The target is the immunity protein Imm1 from Burkholderia.

Target sequence: MQTVKIIKERYIGNRSEITEQQYCDAAQVISAVGEMNGKSCTSVVFSTDEETVFSAGGGDDNRYVAFLAIATDDAFFTLIDPDKPEEECVDLVVGGQRGSYPLRQCVDRETVIQAALHFCHFGKPDPSLNWQEG

Starting nanobody, numbered sequentially along the chain: QVQLVESGGGMVQPGGSLRLSCAASGFKLFLYEMSWVRRAPGKGPEWVSDIVGRSGIIYYADSVKGRFTISRDNAKNTLYLQMNSLKPEDTALYYCVKSPPLMRGSPKSWGQGTQVTVSS

Predicted structure:
Amino acid sequence: MQTVKIIKERYIGNRSEITEQQYCDAAQVISAVGEMNGKSCTSVVFSTDEETVFSAGGGDDNRYVAFLAIATDDAFFTLIDPDKPEEECVDLVVGGQRGSYPLRQCVDRETVIQAALHFCHFGKPDPSLNWQEG
Amino acid sequence: QVQLVESGGGMVQPGGSLRLSCAASGFKLFLYEMSWVRRAPGKGPEWVSDIVGRSGIIYYADSVKGRFTISRDNAKNTLYLQMNSLKPEDTALYYCVKSPPLMRGSPKSWGQGTQVTVSS
Repeated sequence: MQTVKIIKERYIGNRSEITEQQYCDAAQVISAVGEMNGKSCTSVVFSTDEETVFSAGGGDDNRYVAFLAIATDDAFFTLIDPDKPEEECVDLVVGGQRGSYPLRQCVDRETVIQAALHFCHFGKPDPSLNWQEG
Repeated sequence: QVQLVESGGGMVQPGGSLRLSCAASGFKLFLYEMSWVRRAPGKGPEWVSDIVGRSGIIYYADSVKGRFTISRDNAKNTLYLQMNSLKPEDTALYYCVKSPPLMRGSPKSWGQGTQVTVSS
């Protein structure tokens, strides 16, 4: 059974607060992703250890960017929506800061939840989703 | 032992340019989110730009897009920030930061910082 921490970041003004909890069930994952609102709560990290993580950020207009890193395997994966053009960008607030992100890397909340649940169980990219390796 | 050493700061006039460097040791840059974060006087940290993963996926804050360019040299394990068209609001202590992707409010490792001052 894989031990996973859920790490949430919340901004109050220009300072941040970090909370951590142990993963116990799917409801926690759904809640953590759903709390991302593109304003005060704009990132969540799921971690089995400091070198294996699934990170999601955003939440404005149902848009999120997400990465999965397994440092012991030298592996890095980015969630993508292959139906989106490669050259367009959209503004998102991630980690409390507005930035420009490729639209092709923006996925919806349900995709993030699915990827996070698979990560919590297996520590790996969900093979039914679209990832760019590298 | 993880170390991050920034350099290249200084004083410039508005419209000027600077190039910052961050020499990293003890880890490989491409396995992490490597960021430039700045702290203006009396303010909290502000994320500027990051480069993530083996392929080098790049993100910028809106306030610097078009003016700043992040890059890296994986062979030298060095991160760079080219800053053009500098404005007084860019005045800050600039840090090189190693963190898990997208978790900018809680970085794992910080350098000591390099001061950038843009004065009229």

Every structure and every effect on binding described here comes from computation, not from experiment.

## Mutant 1: positions 59 and 102

With Y59->L in the binder's CDR2 and L102->R in its CDR3, predicted association with the target deteriorates. The changes remove an aromatic ring and add a positive charge, but neither design can be placed reliably on the target, so contacts offer no explanation. The starting design remains the parent, the best design so far.

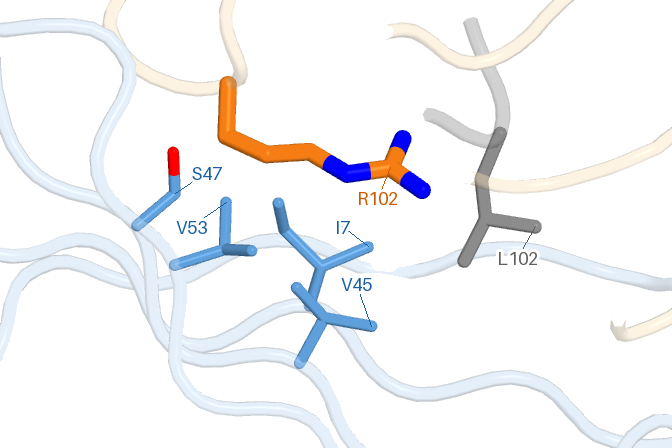
L102->R near target I7, V45, S47 and V53, with the parent laid onto the mutant's pose; the old side chain is gray, the new one orange and the target residues blue. Each close-up shows one of several predicted models, with close polar atoms joined by dashes; the text goes by what most predictions agree on, which may be fewer bonds.

## Mutant 2: position 103

The M103->D mutant is expected to bind more weakly than the parent. A short acid replaces a flexible hydrophobic side chain in CDR3, and the binding mode stays unresolved.

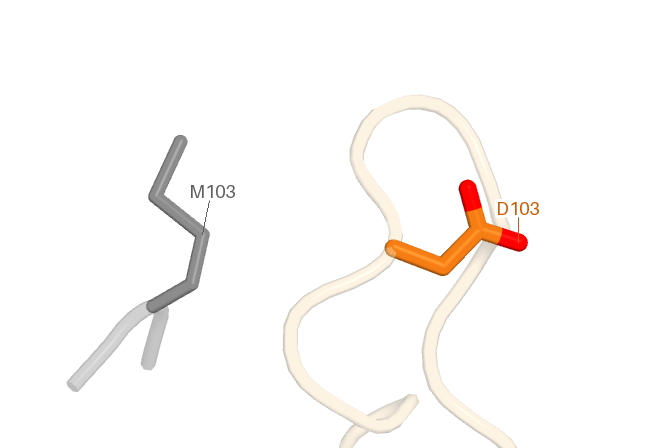
M103->D, with the parent laid onto the mutant's pose and no target residue nearby.

## Mutant 3: positions 55 and 104

The mutant with S55->E and R104->M is dropped, as it is predicted to bind worse. Both changes make the binder more negative, but without a dependable structure the cause is unknown.

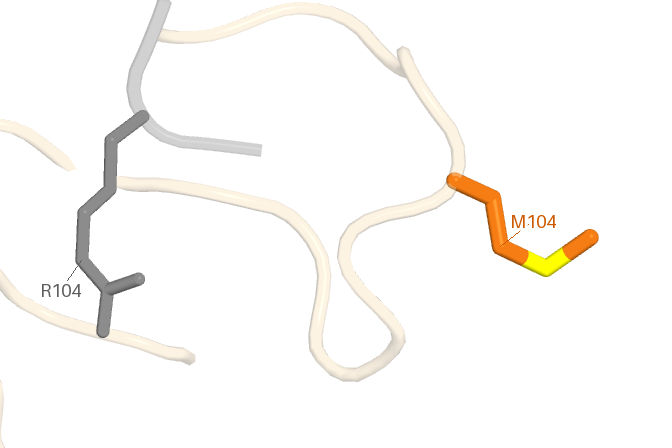
R104->M, with the parent laid onto the mutant's pose and no target residue within reach.

## Mutant 4: position 102

L102->V is predicted to be detrimental to binding relative to the parent. Valine is still hydrophobic but shorter, so reach may matter, although the geometry remains uncertain.

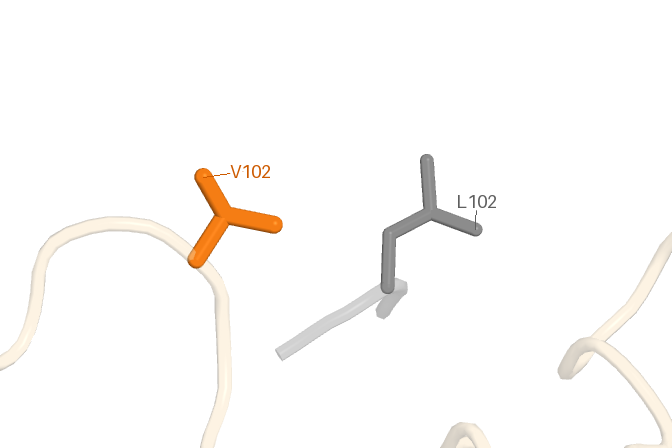
L102->V, with the parent laid onto the mutant's pose and no target residue close enough to draw.

## Mutant 5: position 30

With F30->H in CDR1, modelled association improves. The binder now adopts a well-defined pose, in which H30 hydrogen-bonds to target D74. A phenylalanine ring cannot form this bond, which may explain the gain. This mutant becomes the parent.

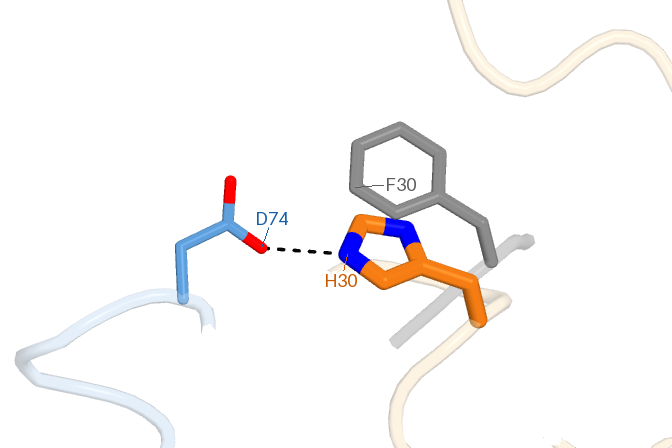
F30->H beside target D74.

## Mutant 6: position 102

The L102->F mutant is expected to bind far more weakly than the parent. Binder L102 nestles against target S55, A56, V65, F67 and V94, and makes a backbone hydrogen bond to target S43. With phenylalanine, the pose becomes uncertain. Since valine also fared worse, this largely apolar site probably selects for leucine's size and shape.

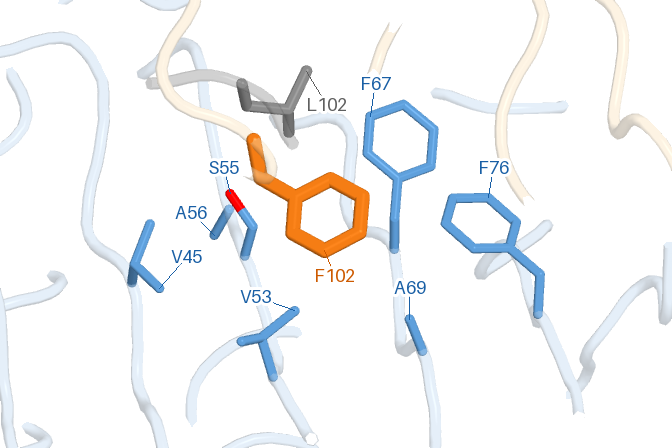
L102->F among target S55, A56, F67 and their neighbours.

## Mutant 7: positions 32 and 103

The mutant with Y32->N and M103->E is discarded, with far worse predicted binding and no settled orientation. Binder Y32 only grazes target E50 and E51, whereas M103 lies across target I7 to E9 and S43 to V45. Like aspartate earlier, glutamate plausibly suits neither the apolar side chains there nor acidic E9, though the two changes are not separated.

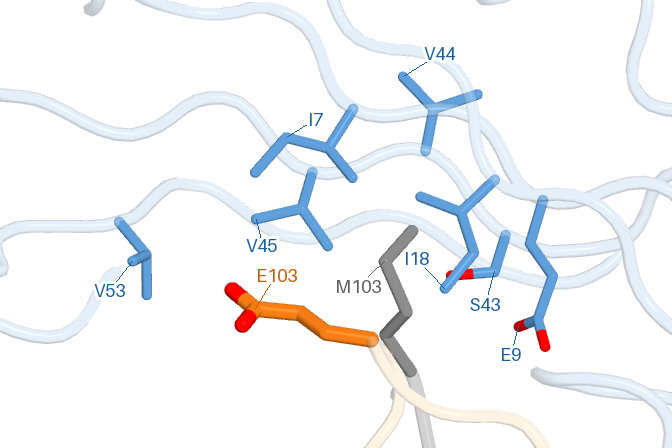
M103->E near target I7, E9, S43 and V45.

## Mutant 8: positions 55 and 101

Together, S55->M and P101->I are predicted to be highly detrimental to binding. In the parent, binder S55 brushes target G134, while P101 rests on target V53 and forms a backbone hydrogen bond with target S55. The mutant cannot be positioned reliably, leaving it unclear which bulkier side chain is responsible.

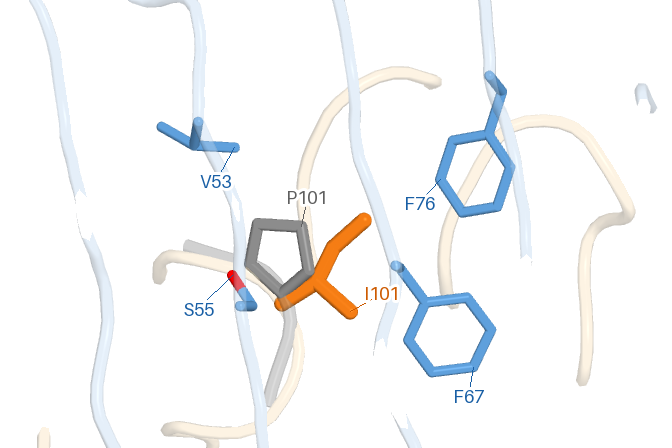
P101->I with target V53, S55, F67 and F76.

## Mutant 9: positions 30 and 108

With H30->R and K108->Q, computed association holds. R30 gives up the hydrogen bond to target D74 and merely skims target G134, while Q108 trades a glancing contact with target E50 for packing against E51. The binder shifts, so that Y32 meets target A69 and L102 leaves target V65. Gains and losses may cancel, and the parent is retained.

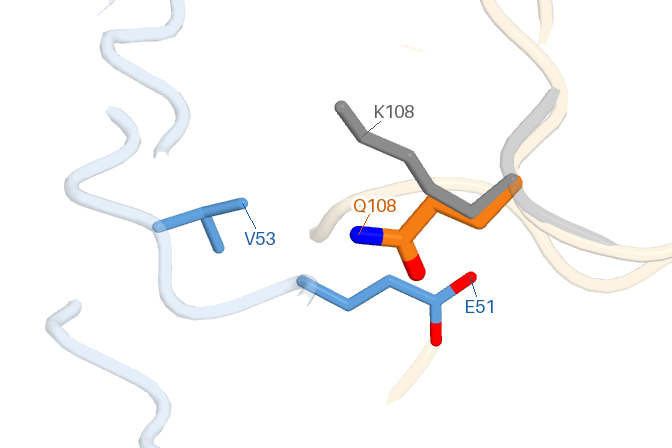
K108->Q near target E51 and V53, with the parent laid onto the mutant's pose.

## Mutant 10: position 103

The M103->L mutant is expected to bind far more weakly than the parent, and it lacks a trustworthy pose. In this parent, branched leucine may be unable to follow methionine across the target strands bearing I7 and V45.

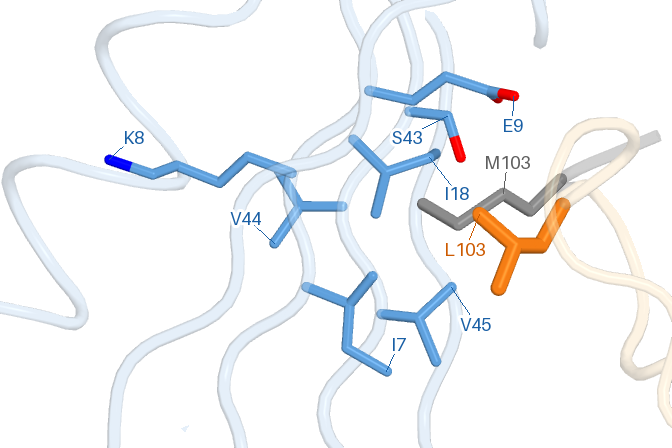
M103->L near target I7, K8, E9 and S43 to V45.

## Mutant 11: positions 104 and 105

The mutant with R104->F and G105->L is rejected, as its modelled binding is far worse. Binder R104 lies against target Q97 and hydrogen-bonds to it, while the G105 backbone bonds to target E9 and S16. Phenylalanine lacks arginine's donors and leucine may crowd the backbone, but the mutant's placement is too uncertain to distinguish these effects.

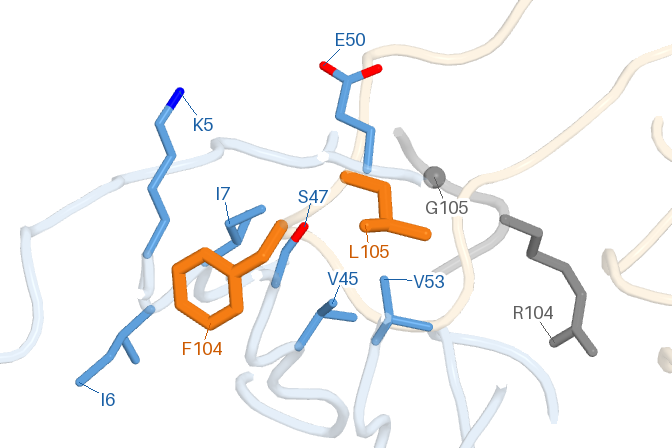
R104->F and G105->L, with the mutant laid onto the parent's pose, near target I7, V45, E50 and V53.

## Mutant 12: positions 52 and 101

Together, V52->I and P101->L are predicted to be highly beneficial for binding. I52 keeps valine's contact with target F67. L101 preserves the backbone bond to target S55 but packs against target F76 instead of V53. Binder S55 also reaches target F76, and K28 meets target D74. Better coverage of the two target aromatic rings is a plausible cause, although neither change can be credited alone. Both pass into the new parent.

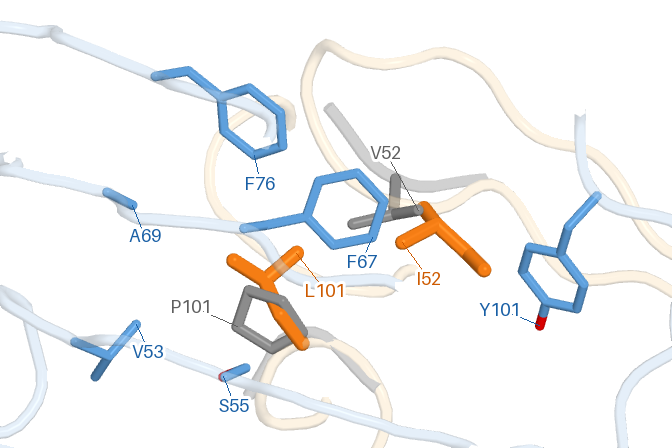
P101->L and V52->I with target V53, S55, F67 and F76.

## Mutant 13: positions 55 and 105

With S55->T and G105->L, predicted association deteriorates sharply. Binder residue 55 leaves target F67 and F76 to hydrogen-bond with the backbone of target G134. L105 loses glycine's bonds to target E9 and S16, and only brushes target Y11, G95 and Q97.

Elsewhere, K28 loses a salt bridge to target D74, L31 moves from target F76 to D74, and W47 engages target Q97. The new contacts apparently fail to compensate. Both mutants containing G105->L fare much worse, which casts suspicion on it without isolating it.

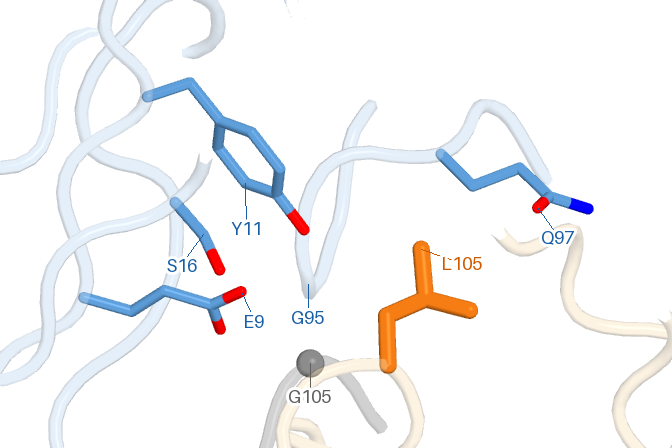
G105->L with target E9, Y11, S16, G95 and Q97.

## Mutant 14: positions 54 and 103

The mutant with R54->G and M103->L is expected to bind more strongly than the parent. Glycine surrenders arginine's salt bridge and hydrogen bond to target D74, and most of its contact with target F76 and G134. L103 keeps only target I7 and V45 from methionine's broader footprint.

In return, H30 packs against target D74, I57 meets target Q105, and R104 moves its hydrogen bond from target Q97 to Y101. Binder Y59 and L102 lose target Q97 and V65, respectively. These exchanges do not clearly explain the gain. Because M103->L alone was strongly unfavourable earlier, its effect probably depends on G54 or on the inherited I52 and L101. This mutant becomes the parent.

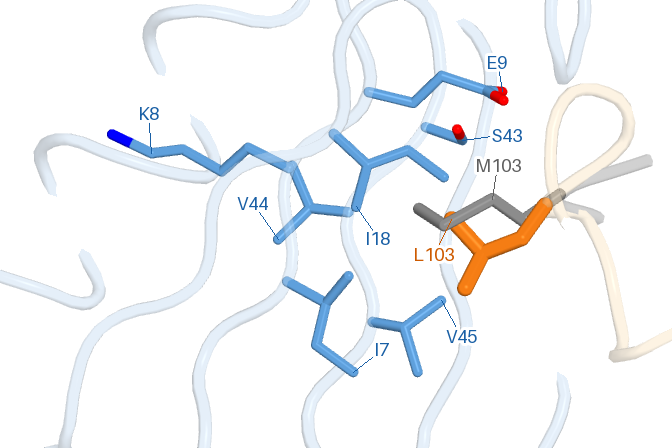
M103->L with target I7, E9, I18, S43 and V45.

## Mutant 15: position 105

The G105->S mutant brings neither gain nor loss in predicted binding. Serine keeps the backbone bond to target E9 and adds side-chain hydrogen bonds to target E9 and S16, while R104 loses its bond to target Y101. A small polar residue seems to fit, but the parent keeps glycine.

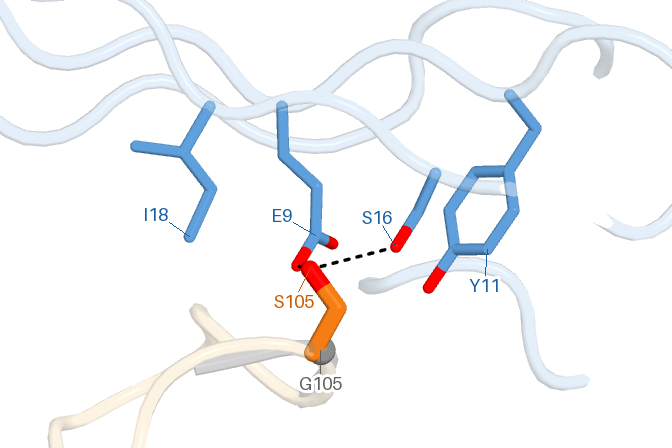
G105->S with target E9, Y11, S16 and I18.

## Mutant 16: positions 105 and 106

Together, G105->S and S106->A are predicted to be neutral for binding. S105 again bonds to target E9 and S16, and R104 gains a backbone bond to target E9. Binder residue 106 only grazes target E9 and I18 in either form, suggesting that its hydroxyl is dispensable. Neither change is carried forward.

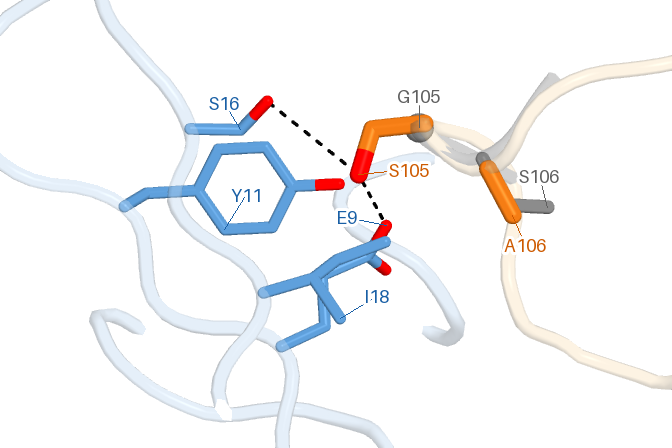
G105->S and S106->A with target E9, Y11, S16 and I18.

## Mutant 17: position 29

With L29->A in CDR1, modelled association holds. Neither side chain makes lasting contact with the target, which probably explains the tolerance. A new contact between binder L31 and target A75 brings no evident benefit, and the parent stands.

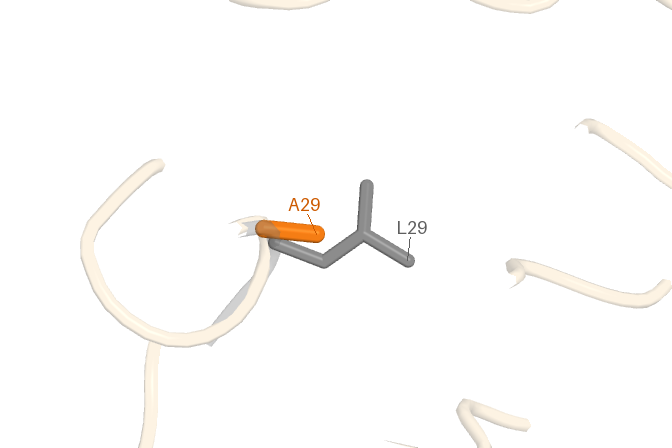
L29->A, with no target residue near enough to draw.

## What the predictions favour

The best design is mutant 14, which carries F30->H, V52->I, R54->G, P101->L and M103->L. It is predicted to bind far better than the starting nanobody, through a confidently modelled interface.

Final sequence: QVQLVESGGGMVQPGGSLRLSCAASGFKLHLYEMSWVRRAPGKGPEWVSDIIGGSGIIYYADSVKGRFTISRDNAKNTLYLQMNSLKPEDTALYYCVKSPLLLRGSPKSWGQGTQVTVSS

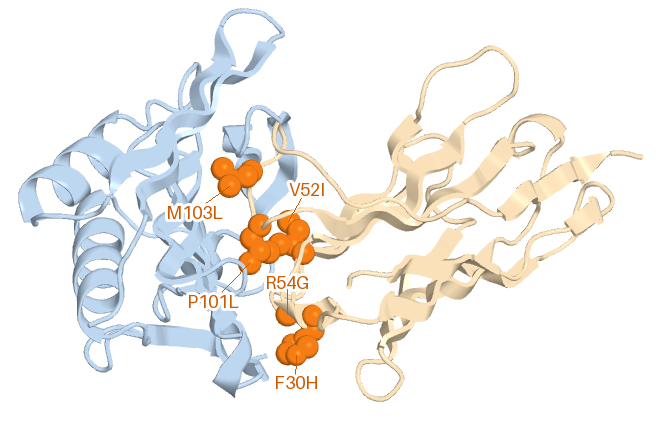
The final complex, with the target pale blue, the binder pale orange and the side chains that differ from the start as orange spheres.

The predictions favour aliphatic side chains over the apolar faces of the target's strands. Binder I52, I57 and L102 gather around target F67, L31 and L101 cover target F76, and L103 lies on target I7 and V45. Serine at binder position 55 touches both aromatic rings, and every replacement tried there, always with a second change, fares worse.

Polar contacts complete the interface. Binder H30 hydrogen-bonds to target D74, and R104 to target Y101 and the V94 backbone. Backbone hydrogen bonds join binder residues 101, 102 and 105 to target S55, S43 and E9, respectively.

The predictions disfavour valine or phenylalanine at binder position 102, acids at 103 and, less certainly, bulk at 105. They favour leucine at 102, methionine or leucine at 103 depending on the rest of the binder, and a small glycine or serine at 105.